# Fitting a helical minibinder to arsenate reductase

An isoleucine on a surface loop of arsenate reductase (glutaredoxin), from Gammaproteobacteria, sits at the center of the site that this 92-residue minibinder covers. None of these binders has been made or assayed, so every structure and binding effect is a prediction.

Target sequence: MCLINIYHNPKCSKSRKTLEILRKKKKKPKVIHYLIETPKDFELIRIANMLNKKVSEIVRVKDISIERERLLLSMDNYSISRWLSDNPKYIERPIVINHKKNKAVICRPPEKVLEVL

Starting binder: NLPLKIFLLLVVKYVEKKGNEKFYEVSSEIVEIGNSLSKAGIPAEKTIEIIYKLVPELQKKYGLSKKEIKQFNQLMKDVKKEHEEKVKKLNQ

Folding the sequences together gives this model.
């Protein structure tokens, strides 16, 4: 039984390519459409920890204003996770988690998914 | 909000099967509209009704051809049918 999750945005080409790689490798990932089934603040903290990152490092900074970025950098990890859960369009994607190996990666480029297989 | 989440997931799944870039754009905006209306407290049934009324405008916005419009309309009919079946099972 494969315990792989992909946090997926179908509009994002890198997200689609990553899913394609997983399917070609015969992995049956659980596809989480995080814009519809959004992770809670606590789950975002867990994901960031598995990535060995702070929650601020999984925010898509190029999609936010300089003023918002400055504010986020002054916030604690939990406060950022709450904001990100309320504003999931700013979650960096795709994120792949292999729960069997306890490894996670942001698949940019998509081929980084191979690191956790 | 489960009936709405089921609807949005179905739209995304059916669009993914087609692989058309314009369809991804339309479905992405459908998801944004659905989430926004839900956040404003609008019930799932009304939200879905509003989305169906907006589909022609979204198709025009993203430049779907007459052939692509027919394909997308059929896709949305398939979504409606499967959504009704899944919601019916929830009410058992």
């Amino acid at each position: 039984m494969c315990l792989i999750n992909i946090y997926h945005n179908p509009k994002c080409s890198k997200s689609r390519k990553t899913l394609e790689i997983l399917r070609k490798k015969k992995k049956k990932p659980k596809v989480i459409h995080y814009l519809i089934e959004t992770p809670k603040d606590f789950e975002l903290i867990r994901i960031a920890n598995m990535l060995n990152k702070k929650v601020s490092e999984i925010v898509r900074v190029k999609d936010i204003s300089i003023e918002r970025e400055r504010l986020l950098l002054s916030m604690d990890n939990y406060s950022i996770s709450r904001w990100l859960s309320d504003n999931p369009k700013y979650i960096e994607r795709p994120i792949v988690i292999n729960h069997k190996k306890n490894k996670a990666v942001i698949c940019r480029p998509p081929e980084k998914v191979l690191e956790v297989l | 909000n489960l009936p709405l989440k089921i609807f949005l997931l179905l739209v995304v799944k059916y669009v993914e099967k087609k692989g058309n870039e314009k369809f991804y754009e339309v479905s992405s905006e459908i998801v944004e509209i659905g989430n926004s209306l839900s956040k404003a407290g609008i019930p799932a049934e009304k939200t879905i009704e509003i989305i169906y009324k907006l589909v022609p405008e979204l198709q025009k916005k993203y430049g779907l051809s007459k052939k692509e419009i027919k394909q997308f309309n059929q896709l949305m009919k398939d979504v409606k049918k499967e959504h009704e079946e899944k919601v019916k099972k929830l009410n058992q």

That isoleucine is target Ile36. From the binder's first helix, Lys5, Leu8 and Leu9 gather around it, while Val12 rests against target Pro10 and His33. From the second helix, Val31 meets target Leu35 and Ile36, and Tyr24 lies against target Pro10 and Arg16. Binder Glu16, Glu21 and Glu25 form salt bridges with target Arg23, Arg16 and Lys11, respectively.

Each variant is built from, and compared with, the best design so far, called the template.

## The charged rim and the second helix

The first variant combines L9V, E16K, E21R and S28K, and it is a far poorer predicted binder. It cannot be placed reliably on the target. Two glutamates that pair with target arginines become positive, and a lysine arrives beside target Lys11. Repulsion is a likely cause, although shortening binder Leu9 may also contribute.

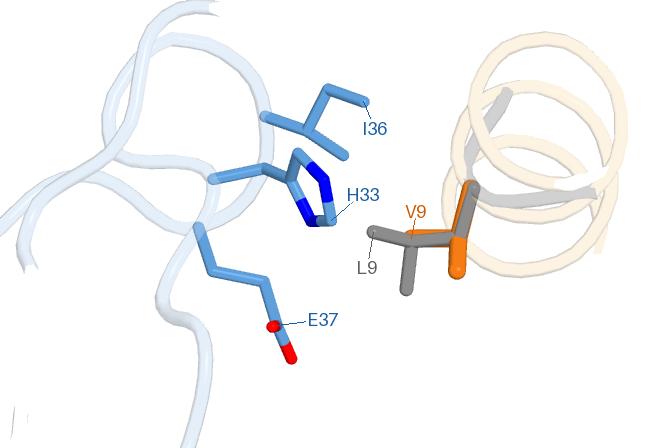
L9V laid onto the template's pose, with the old side chain gray, the new one orange, and target His33, Ile36 and Glu37 blue. Here and below, any dashes link polar atoms that lie close in one sampled model; the text follows the consensus of the predictions, so the two can differ.

With L9V, E21P, Y24L and V31G, computed binding goes down sharply. No dependable complex emerges. The mutations shrink side chains facing target Pro10 and Ile36 and remove the acid paired with target Arg16. Proline and glycine can also weaken a helix, so the blame cannot be assigned.

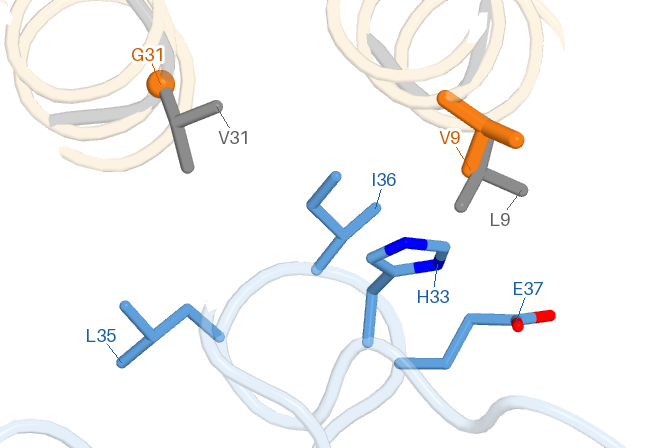
L9V and V31G on the template's pose, beside target His33, Leu35, Ile36 and Glu37.

S28D alone is predicted to be very damaging. Binder Ser28, on the second helix, lies against target Lys11, so an acid might seem a natural partner, yet the binding mode becomes uncertain. Perhaps the space is too tight for a carboxylate, which is costly to strip of water.

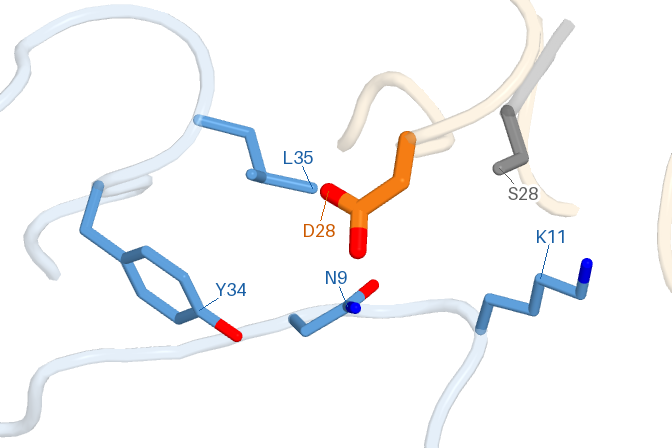
S28D on the template's pose, among target Asn9, Lys11, Tyr34 and Leu35.

With S28G, predicted affinity increases. Glycine gives up the contact with target Lys11 and makes no lasting one of its own. Taken with the aspartate result, this suggests that clearance matters more here than an interaction does. S28G joins the template, in which binder Glu16 now lies by target His8 and Pro10.

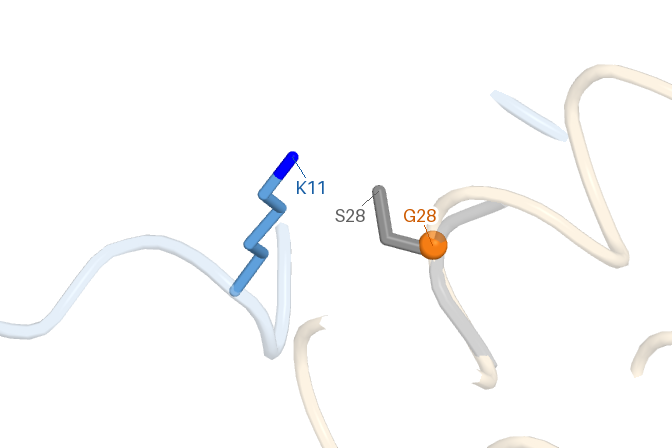
S28G beside target Lys11.

## The hydrophobic patch around target Ile36

Together, K5F, L8W, E16D and Y24V make a much poorer predicted binder. Its position on the target is unresolved. Bulky rings replace binder Lys5 and Leu8 beside target Ile36, the acid that hydrogen-bonds to target His8 shortens, and the ring covering target Pro10 and Arg16 disappears. Any of these could spoil the fit.

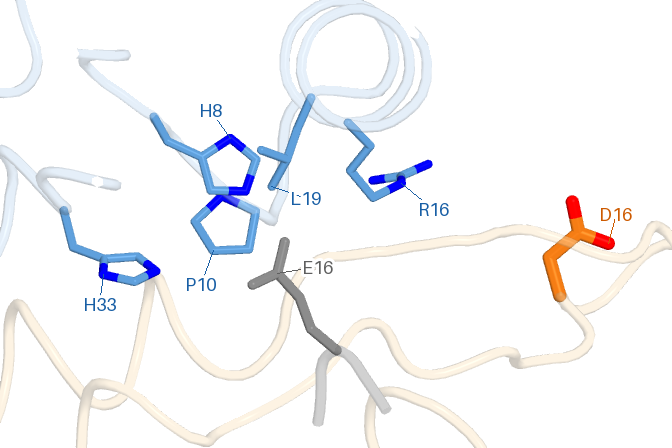
E16D on the template's pose, near target His8, Pro10, Arg16, Leu19 and His33.

L9R sends computed binding far down. Leucine at this first-helix position touches target His33, Ile36 and Glu37. Arginine keeps the latter two and adds a salt bridge to Glu37, but loses His33. An exposed charge pair apparently cannot replace a well-fitted nonpolar side chain.

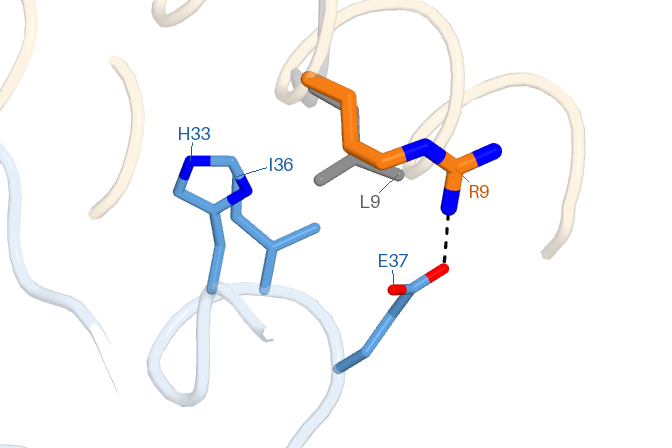
L9R with target His33, Ile36 and Glu37.

The variant carrying L9Y, V12K, E16D and E21T is greatly inferior by the score. It finds no convincing placement. Lysine brings a charge to the spot where binder Val12 meets target Pro10 and His33, and threonine cannot keep the salt bridge to target Arg16. Both are plausible costs, but neither is isolated.

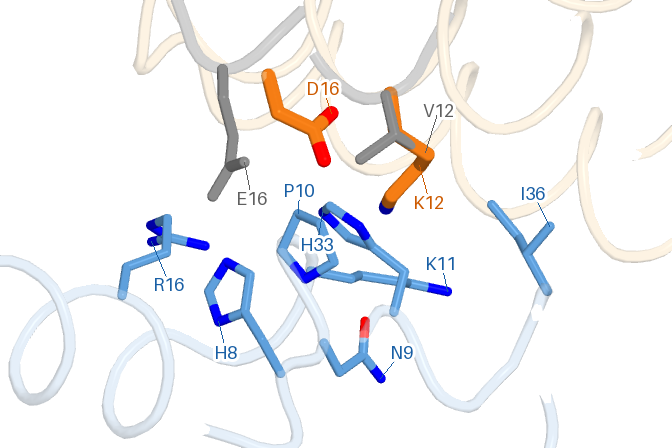
E16D and V12K on the template's pose, near target His8, Pro10, Arg16 and His33.

On its own, L9Y decreases predicted affinity steeply. Tyrosine keeps target His33 but loses Ile36 and Glu37, the reverse of what arginine does. Leucine seems to have the shape needed to reach both sides of this patch.

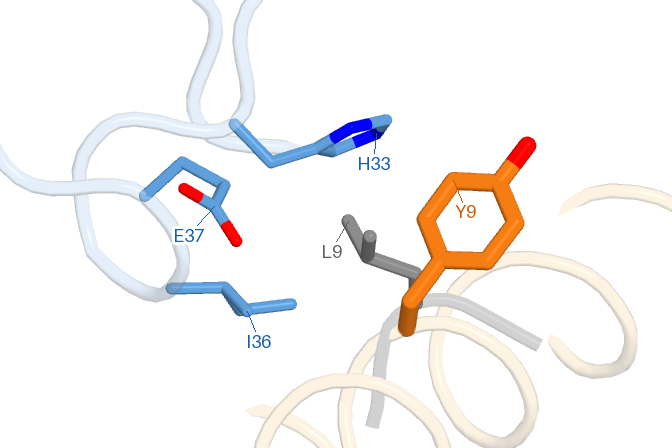
L9Y with target His33, Ile36 and Glu37.

V31R is predicted to do severe damage. In the template, this second-helix valine sits against target Ile36, whereas the arginine variant has no trustworthy bound arrangement. A long, charged side chain probably suits this compact, nonpolar spot badly.

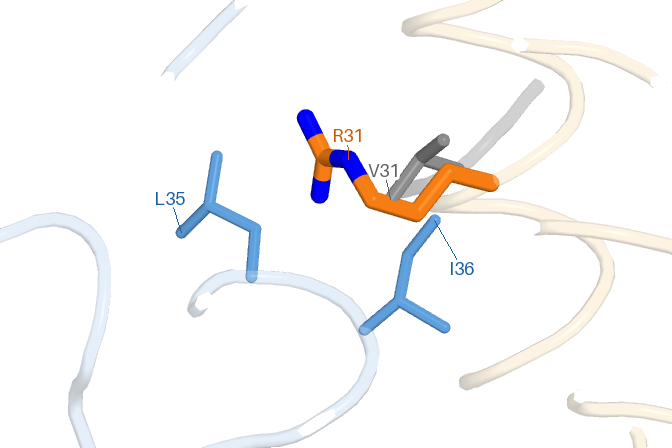
V31R near target Leu35 and Ile36.

L9I is predicted to be tolerated, with essentially no change. Isoleucine holds target Ile36 and Glu37 but lets go of His33, and binder Tyr24 loses its contact with target Pro10. Losing His33 therefore seems insufficient to explain the arginine result, and aliphatic character may matter more. The template keeps leucine.

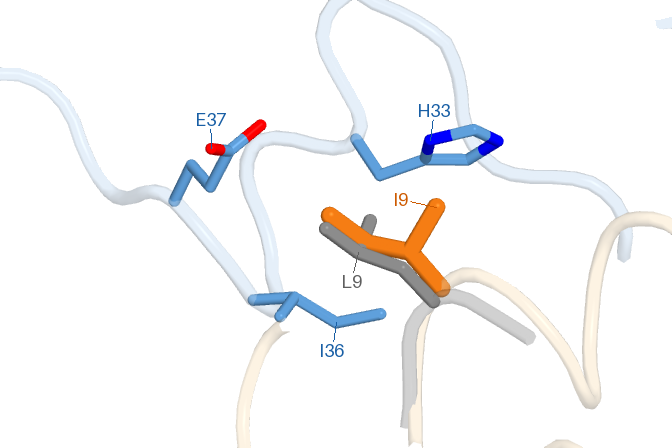
L9I with target His33, Ile36 and Glu37.

## Along the first helix and its neighbors

K18Q leaves computed binding about where it is. Neither lysine nor glutamine makes a steady target contact from this first-helix position, which fits the neutral result. The mutation is not carried forward.

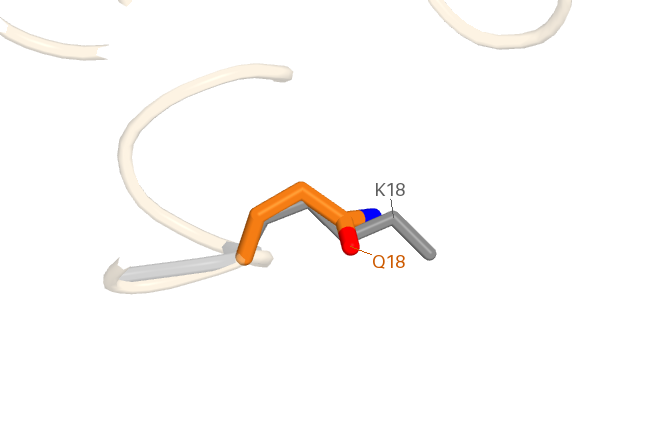
K18Q, with no target residue close enough to draw.

L8W by itself gives a far poorer predicted binder. Binder Leu8 nestles against target Ile36, and with tryptophan the complex becomes ill defined. Both side chains are hydrophobic, so size or shape is the likely problem. This mutation could also be enough to explain the earlier variant that contains it.

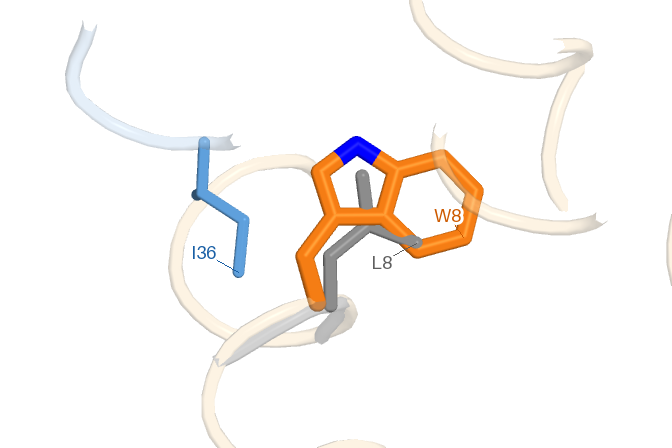
L8W beside target Ile36.

Predicted affinity decreases greatly with K5R, V12A, E25I and K39Y. The new contacts cannot be read with confidence. Alanine offers less surface to target Pro10 and His33, and isoleucine cannot pair with target Lys11. Binder Lys5 beside target Ile36 and binder Lys39, which only grazes target Asp86, change too, so the cause stays open.

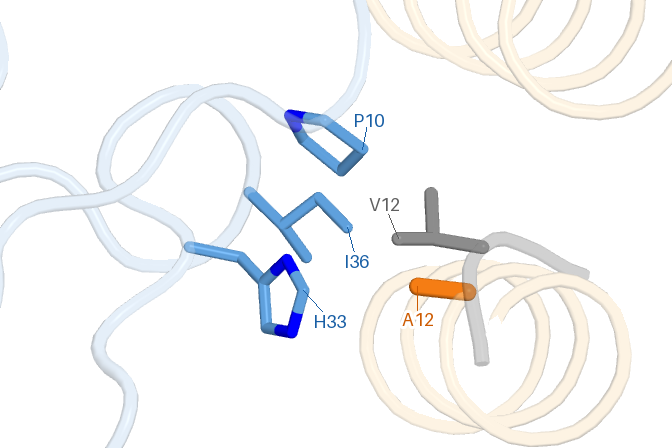
V12A near target Pro10, His33 and Ile36.

Combining L8K, L9I, E16D and N35H yields a variant that is far inferior by the score. It has no reliable docking geometry. Since L9I is tolerated alone, suspicion falls on the others: a charge beside target Ile36, a shorter reach toward target His8, and replacement of binder Asn35, which hydrogen-bonds to the backbone of target Leu35.

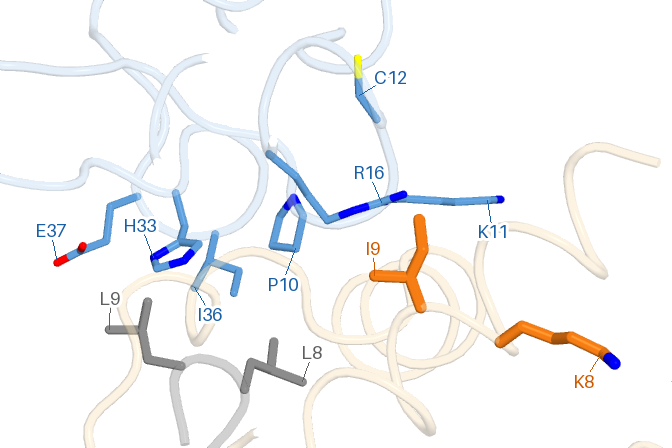
L9I and L8K on the template's pose, near target Pro10, His33, Ile36 and Glu37.

## The second helix, from target Lys11 to Ile36

With G19A, E25D, N35M and Y62E, computed binding goes up. At binder position 35, methionine trades the backbone hydrogen bond for nonpolar contact with target Ile36. The shorter binder Asp25 only brushes target Lys11, where glutamate forms a salt bridge. Binder positions 19, in a loop, and 62, in the third helix, have no steady target contact before or after.

Meanwhile, binder Glu16 leaves target His8 and Pro10 and pairs with target Arg23 again. Fuller coverage of Ile36 is an appealing explanation, but no variant separates it from the other changes. All four mutations enter the template.

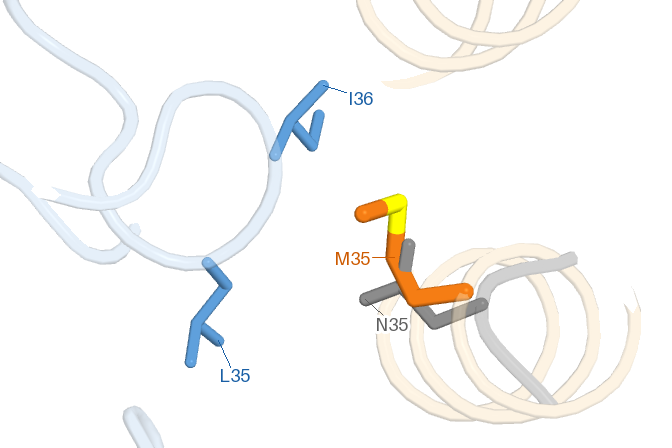
N35M beside target Leu35 and Ile36.

E29D is predicted to be advantageous. Glutamate at this second-helix position has no persistent partner on the target, while aspartate makes marginal contact with target Lys11. The charges are complementary, but so faint a contact does not really explain the gain. The template takes up E29D.

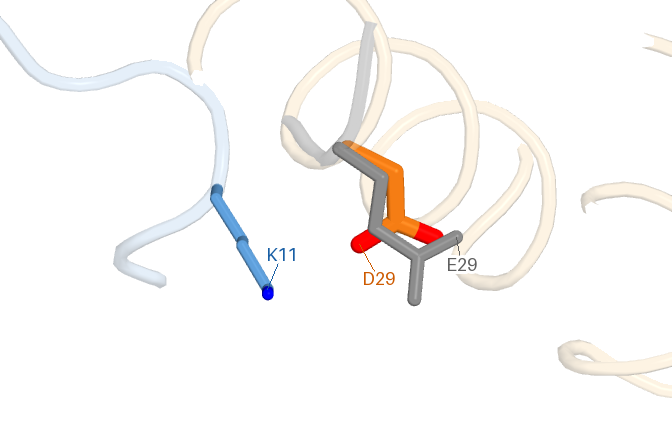
E29D near target Lys11.

S27F, V31Y, I69R and L90I together make a much poorer predicted binder. Binder Phe27 gains contact with target Pro10, and binder Tyr31 lies against target Leu35 and Ile36 while hydrogen-bonding to the Leu35 backbone. However, binder Met35 loses target Ile36, and binder Lys39 loses the hydrogen bond it now makes to the backbone of target Asp86.

The new rings may wedge that end of the helix away from the target. The fourth-helix mutations at 69 and 90 make no steady target contact, though they could affect the fold. The template stays as it is.

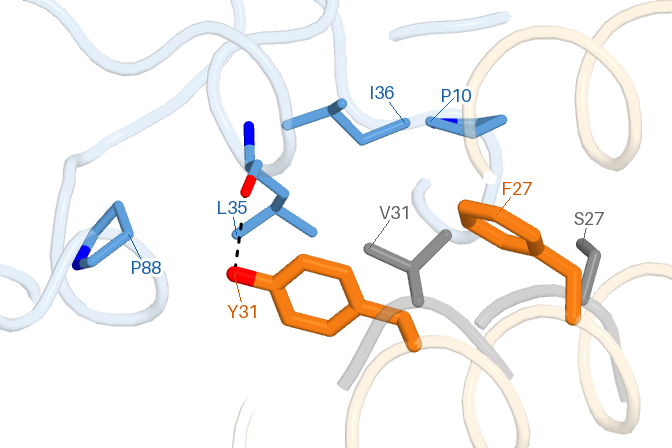
V31Y and S27F with target Pro10, Leu35, Ile36 and Pro88.

## The whole interface

The best design carries G19A, E25D, S28G, E29D, N35M and Y62E, and it is a far better predicted binder than the starting one.

Final binder: NLPLKIFLLLVVKYVEKKANEKFYDVSGDIVEIGMSLSKAGIPAEKTIEIIYKLVPELQKKEGLSKKEIKQFNQLMKDVKKEHEEKVKKLNQ

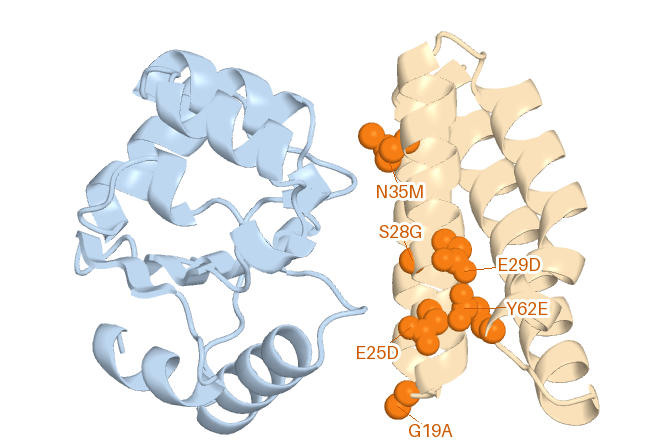
The final complex, with the target pale blue, the binder pale orange, and side chains that differ from the start as orange spheres.

The predictions favor a close-fitting, largely aliphatic collar around target Ile36, formed by binder Lys5, Leu8, Leu9, Val31 and Met35. Position 9 accepts leucine or isoleucine, while position 28 does best as glycine. Binder Val12 and Tyr24 supply nonpolar cover for target Pro10. At the rim, binder Glu16 and Glu21 pair with target Arg23 and Arg16, binder Lys39 bonds to the backbone of target Asp86, and a short acid is favored at binder position 29. Support for the Pro10 cover, the salt bridges, Lys5, Met35 and Lys39 is less direct, because those positions change only alongside others.

The predictions argue against arginine at binder positions 9 and 31, large rings at 8 and 9, aspartate at 28, and probably positive charges facing the target's basic rim. They favor preserving the fit around target Ile36 over adding a salt bridge or hydrogen bond that disturbs it.